User: A patch of helices and loops on D,D-heptose 1,7-bisphosphate phosphatase, from Chlorobiota bacterium, is covered by a 63-residue minibinder. What is that surface like?

Target: MESHYSLNSNSMKKALFIDRDGIVNKKIPHDYVKKIEEFTFQDEILPILAWGKSHEYLLILITNQQGIGKGIMSESDLQTIHNHMNSILLDKIGLCFDDIYFCPDLAESESFRRKPNPGMLLEAIEKWHINPQQSWMIGDSISDAKAGKISETRTILVGNYSAEQVPEADFIIKDLHDVLSILEHTKGQ

Starting binder: SREEEENIETLEILFEALAEVKRQKDFRSMRIVVRFIRRLLRRFNLSPEIRERFERELREILR

A model of the two together, with the target as the first chain:
Amino acid sequence: MESHYSLNSNSMKKALFIDRDGIVNKKIPHDYVKKIEEFTFQDEILPILAWGKSHEYLLILITNQQGIGKGIMSESDLQTIHNHMNSILLDKIGLCFDDIYFCPDLAESESFRRKPNPGMLLEAIEKWHINPQQSWMIGDSISDAKAGKISETRTILVGNYSAEQVPEADFIIKDLHDVLSILEHTKGQ
Amino acid sequence: SREEEENIETLEILFEALAEVKRQKDFRSMRIVVRFIRRLLRRFNLSPEIRERFERELREILR
């Protein structure tokens, strides 16, 4: 009898759920990345992604993209940006994201898939058979920590926040550089 | 307990989301949320009374 452990806790996958804007690329204040020229890659994410891959984490991008819902950019524009992002990753460290989830909906719609709602995370958890308790949500806004908490992931929030502001965050750090030490000190937990 | 309070809060948020996707007739999202709620009901430390209440609520929503 070959036991199929793919759906039990011993065979479930683990993931790094990564926000895009403010984590993979620099945010544009009061604007959206709509084209390749506006996409400024953040090299600080590279050691984190390399570490995740070498420790058998899926690398999954989770991004709100309401510029599409506003009609300021198209899904084709977003695809062009994400192809560019992955080409940078392939060039620099020889890997890319395993999957990408985006939500084009306006913030006021409060769409199930739009962070802080958990929809994109739950979709990925289902698709990839992910154990959320062994997975991380890493982002720079309160909505990331909230979506991660509802989805039962561990959460790292990057930015100038206090614990009182964001009780949903398991870790709050000021510098993306510090993410790796958190991951290393908590592995196997 | 504090753990039970957090578990209840998470479930309440998910049940509210389930009710909303049901109203929208978003059946794919419904299925995903229902499966996740069922997983949490098996995992969470909940008193038997609270667990039964959520299980009953789930059955009612899915009628």

Model: It mixes hydrophobic side chains, including target F112, L122 and I150, with charged ones such as E123, E126, K149 and E152. Binder helices 1 and 2 lie across it. All structures and binding outcomes here are computed, with no measurements behind them. Each mutant is compared with the template, the best design so far.

User: What do E6Y and T10Y do in binder helix 1?

Model: They are predicted to be very damaging. Binder E6 gives up its salt bridge to target K149, and T10, which grazes target I150 and E152, becomes bulky. The mutant has no reliable placement, so its new contacts are unknown.

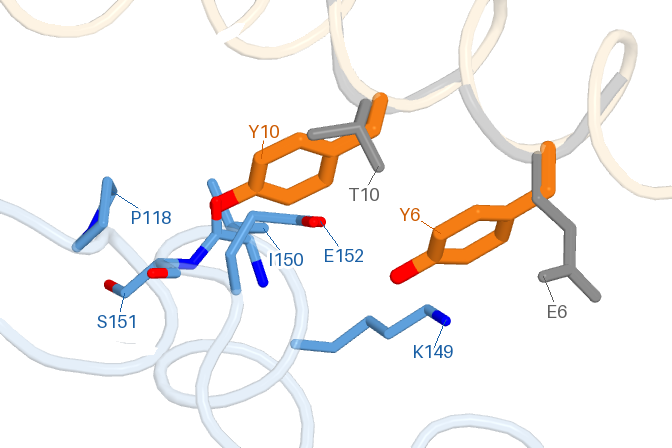
T10Y and E6Y overlaid on the template pose, with old side chains gray, new ones orange, and target residues, including K149, I150 and E152, blue. These views use one predicted model apiece and draw its polar contacts as dashes; a bond that most other predictions lack is treated as absent in the text.

User: And V21F with R39L?

Model: A large predicted loss. Binder position 21 keeps touching target F112. On helix 2, R39 hydrogen-bonds to target N131 and Q133, whereas leucine meets target Y5 instead. Binder L14 and S29 also lose their packing.

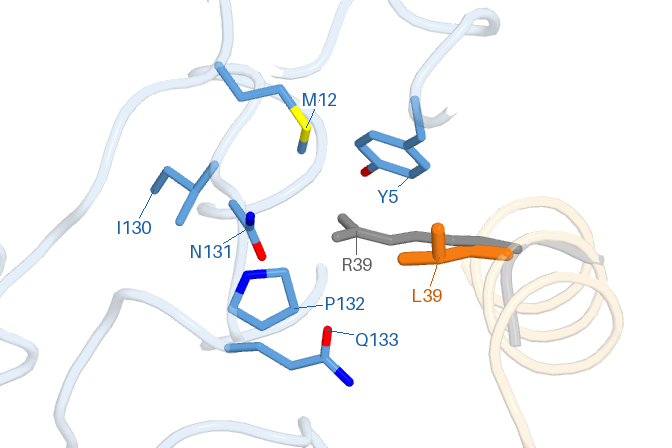
R39L near target Y5, N131, P132 and Q133.

User: What about I13L, L14I and R39Q?

Model: This mutant badly underperforms in silico and cannot be placed with confidence. Binder I13 and L14 both rest against target I150, where altered branching may fit poorly, but R39 loses its charge and reach at the same time.

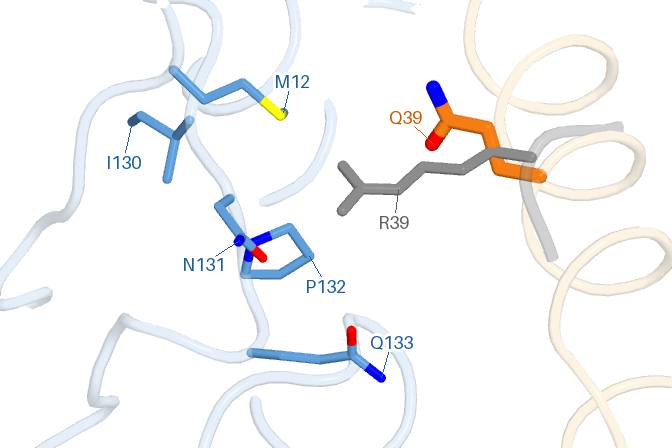
R39Q beside target N131, P132 and Q133.

User: How do V21Y and F36V fare?

Model: They are predicted to weaken binding greatly, leaving no dependable pose. Binder F36 spans target L122, S151 and E152, a space valine probably cannot fill. The added bulk near target F112 could also contribute.

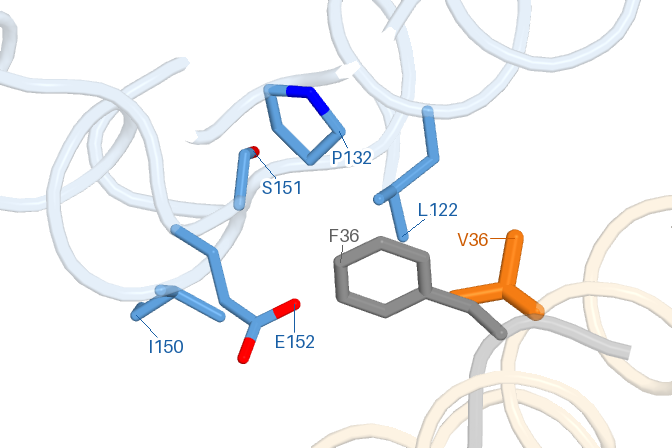
F36V among target L122, S151 and E152.

User: Suppose E6T, L14I and I32M come together?

Model: The result is far inferior by the score. The original residues meet target K149, I150 and the L122/E123 pair, respectively. With both helices altered and no trustworthy pose, the cause stays open.

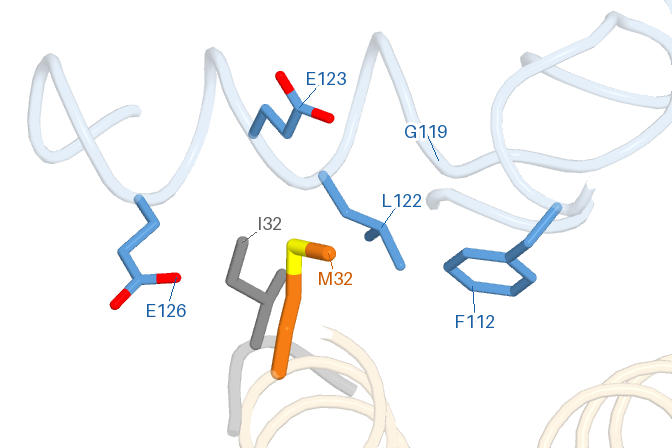
I32M near target L122, E123 and E126.

User: What happens with E6D, R28F and R39T?

Model: Binding is predicted to weaken sharply, and the placement is uncertain. Phenylalanine cannot reproduce binder R28's salt bridge to target E123, while the shorter residues at 6 and 39 may miss their polar partners.

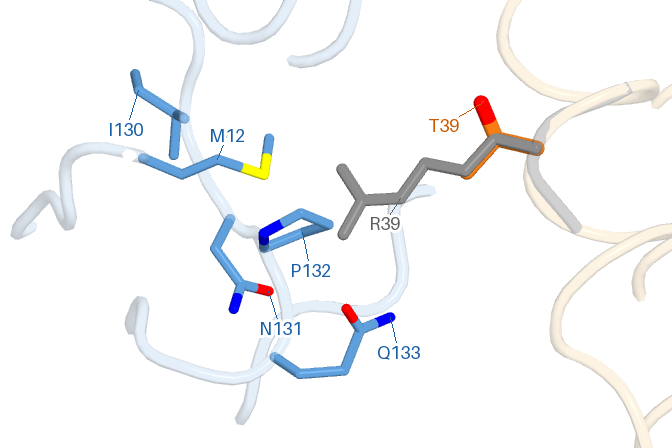
R39T overlaid on the template pose near target N131, P132 and Q133.

User: And E6S with N7Q?

Model: A predicted gain, and both replacements enter the template. Binder S6 hydrogen-bonds to target K149 in place of the salt bridge, suggesting that a small polar group suffices. Position 7 has no stable contact before or after, though its contribution cannot be excluded.

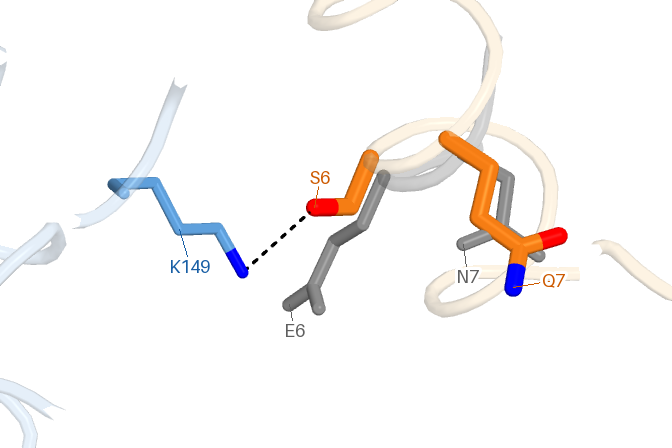
E6S and N7Q with target K149.

User: What about A17W, V21F and R38A?

Model: The mutant underperforms in silico. Both new rings contact target F112, and W17 reaches target N117, while position 38 stays unengaged. However, binder L14, S29 and I32 lose contact with target I150, F112 and E126, respectively, so the rings may displace neighbouring packing.

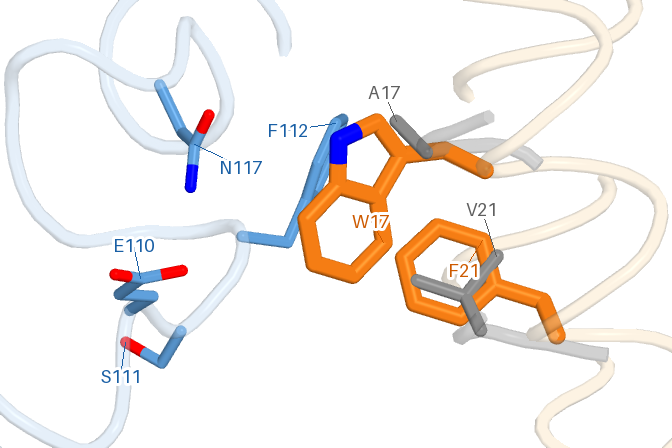
A17W and V21F around target F112 and N117.

User: How about I13M, R39Q and R42N?

Model: A predicted loss. Binder M13 retains target I150, but Q39 drops the hydrogen bond that R39 makes to the target I130 backbone in this template, and N42 loses a faint touch on target Y5. Elsewhere, binder T10 and F36 gain contacts while I32 and R43 shed some.

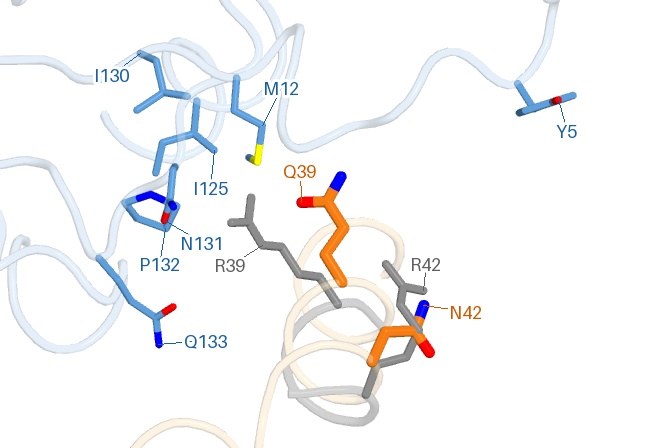
R39Q and R42N near target Y5, I130 and P132.

User: What do A17W, S29N and R39L do?

Model: They are predicted to be advantageous and are carried forward. Binder W17 and N29 keep contact with target F112, and W17 adds target N117. L39 trades the backbone hydrogen bond for nonpolar packing against target M12 and P132. Since A17W and R39L also appear in losing mutants, their value may depend on their companions.

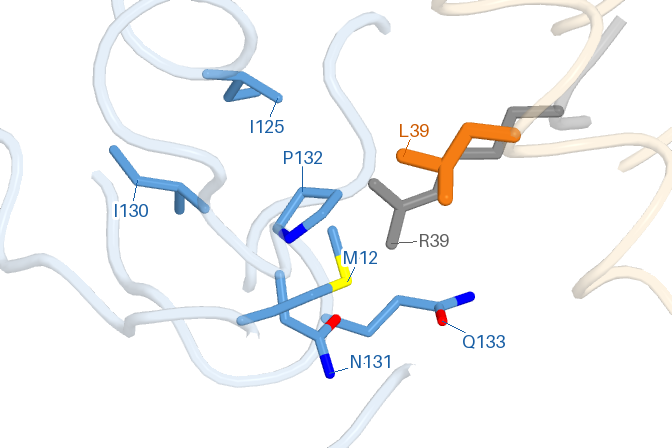
R39L beside target M12, I130 and P132.

User: And R28F, L40I and F44Y?

Model: A large predicted loss, with no reliable pose. The salt bridge to target E123 is again forfeited, and binder L40 and loop residue F44, both lying against target E152, change shape.

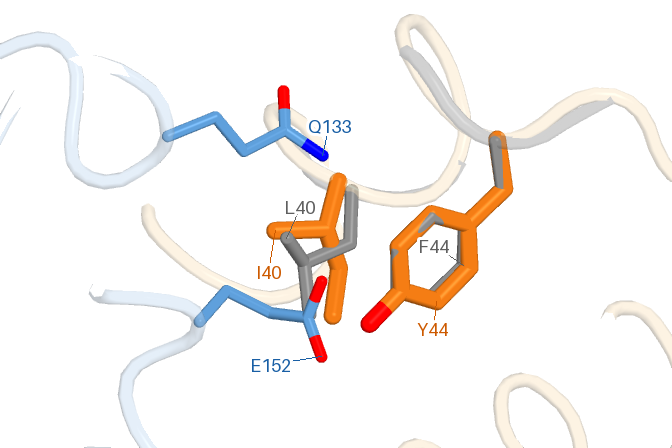
F44Y and L40I overlaid on the template pose near target Q133 and E152.

User: What follows from I32L, R35Q and L39T?

Model: They are predicted to be severely damaging. Binder L32 touches target E123 and E126 but leaves hydrophobic L122. Q35 still meets target E126 without a salt bridge, and T39 loses target M12 and P132. Helix 2 seems to surrender both packing and charge pairing.

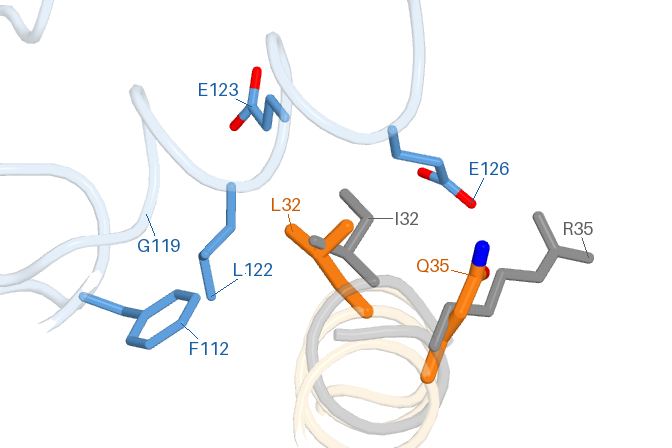
I32L and R35Q facing target L122, E123 and E126.

User: How do V21F, R42G and R43L fare?

Model: This mutant outperforms in silico and becomes the template. Binder F21 sits against target F112, which valine only skims in the outgoing template. L43 exchanges a hydrogen bond to target N131 for packing against N131 and P132, and G42 gives up a marginal contact. Binder W17 also shifts from target N117 to P118 and I150. Better hydrophobic coverage is a plausible reason, but no replacement is isolated.

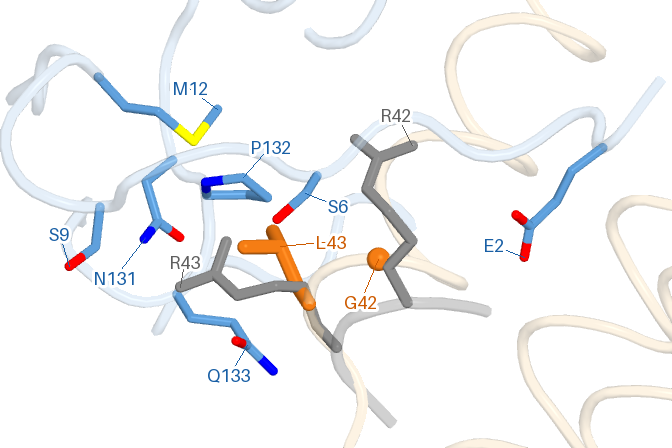
R43L and R42G near target S6, N131 and P132.

User: What about R35K, F36W and L41K?

Model: The mutant is far inferior by the score, and its pose is unresolved. Tryptophan may be too large for binder F36's place among target L122, I125 and S151. Lysine may pair less well with target E126, and L41K, away from the contacts, could disturb the binder's fold.

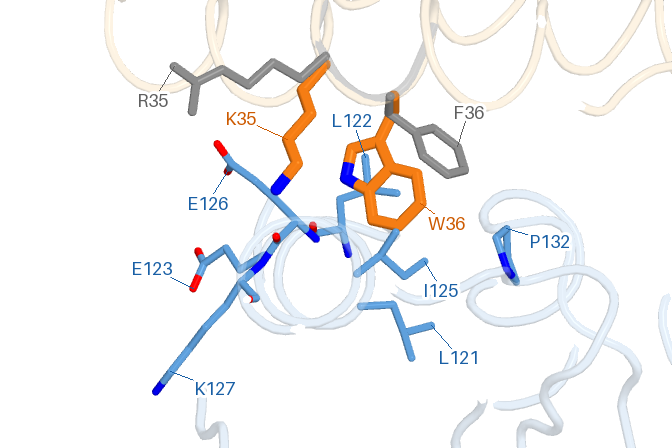
F36W and R35K overlaid on the template pose near target L122, I125 and E126.

User: And R38L, L39K and E55D?

Model: They are predicted to be tolerated, with no clear change, so the template stays. Binder K39 lies along target L7 and I125 and hydrogen-bonds to the I130 backbone, perhaps compensating for leucine's packing. L38 brushes target Y5 and L7, and D55 in helix 3 avoids E55's close approach to the like-charged target E2.

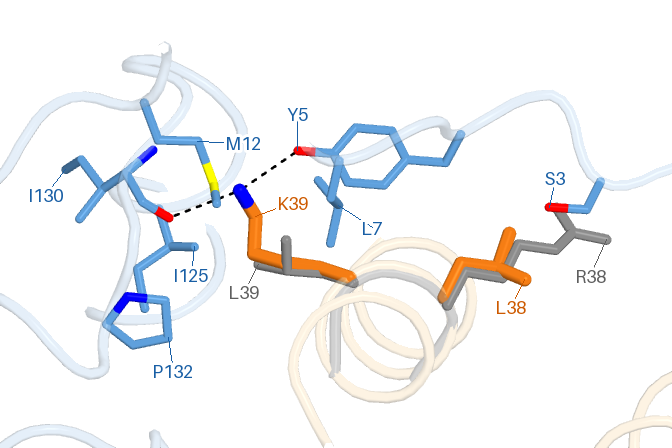
L39K and R38L near target Y5, L7, I125 and I130.

User: What do R31M, R38A and E57I do?

Model: They are predicted to weaken binding greatly. Binder position 31 moves from a light touch on target E126 to packing against L122, and binder R28 loses its salt bridge to target E123, which may matter. Positions 38 and 57 have no stable target contacts to explain the drop.

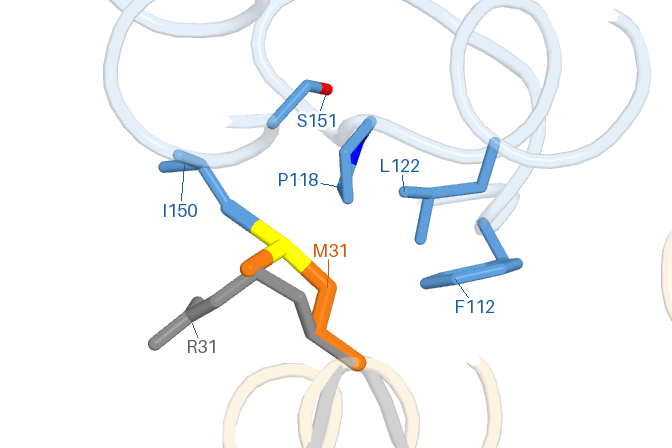
R31M, with the old binder overlaid on the new pose, near target F112, P118 and L122.

User: How about F21I, F36E and L41H?

Model: A large predicted loss, without a credible pose. The binder loses its ring against target F112, and glutamate at 36 would put charge beside hydrophobic target L122 and I125, which is probably costly. Binder L41 has no steady contact to lose.

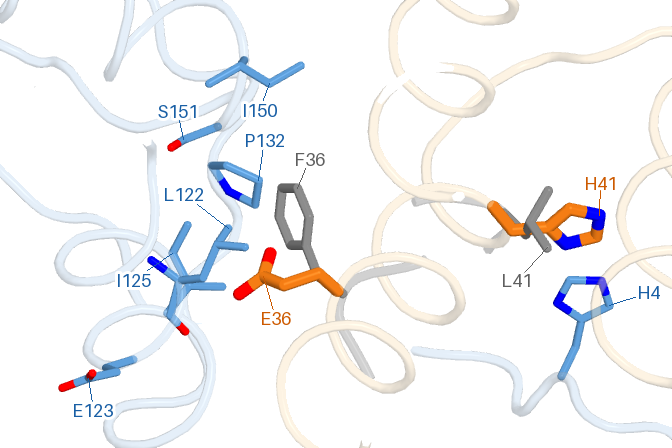
F36E and L41H overlaid on the template pose near target L122, I125 and S151.

User: Which design comes out best overall?

Model: The one carrying E6S, N7Q, A17W, V21F, S29N, R39L, R42G and R43L. It is far superior to the start by the score, and its interface is confidently predicted.

Final binder: SREEESQIETLEILFEWLAEFKRQKDFRNMRIVVRFIRLLLGLFNLSPEIRERFERELREILR

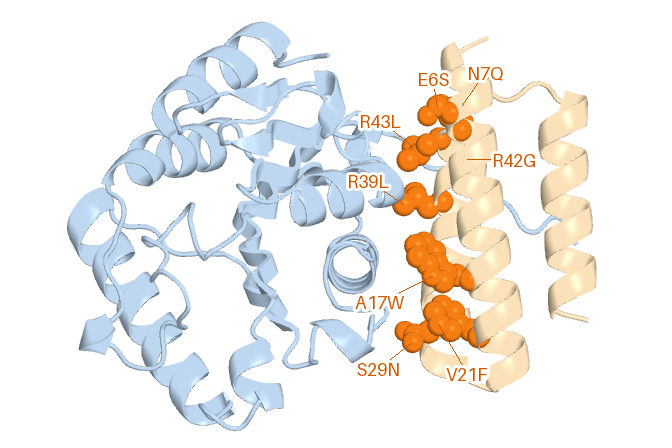
The final complex, with the target pale blue, the binder pale orange and side chains that differ from the start as orange spheres.

User: What does this target want from a binder?

Model: The predictions favor hydrophobic coverage with polar partners around it, though replacements always come in groups, so individual roles are inferred. On binder helix 1, that means aromatic W17 and F21 against target F112, I13 against target I150, and a small polar S6 by target K149.

On helix 2, they favor I32 and F36 over target L122, with R28 and R35 pairing with target E123 and E126. Leucines at 39 and 43 cover target P132, and lysine at 39 is tolerated in one combination. W17, F21 and L39 each also occur in predicted losses, so they are best kept together with their partners.

The predictions disfavor mutants that put valine, tryptophan or glutamate at binder position 36, remove the arginine at 28 or 35, or place glutamine or threonine at 39.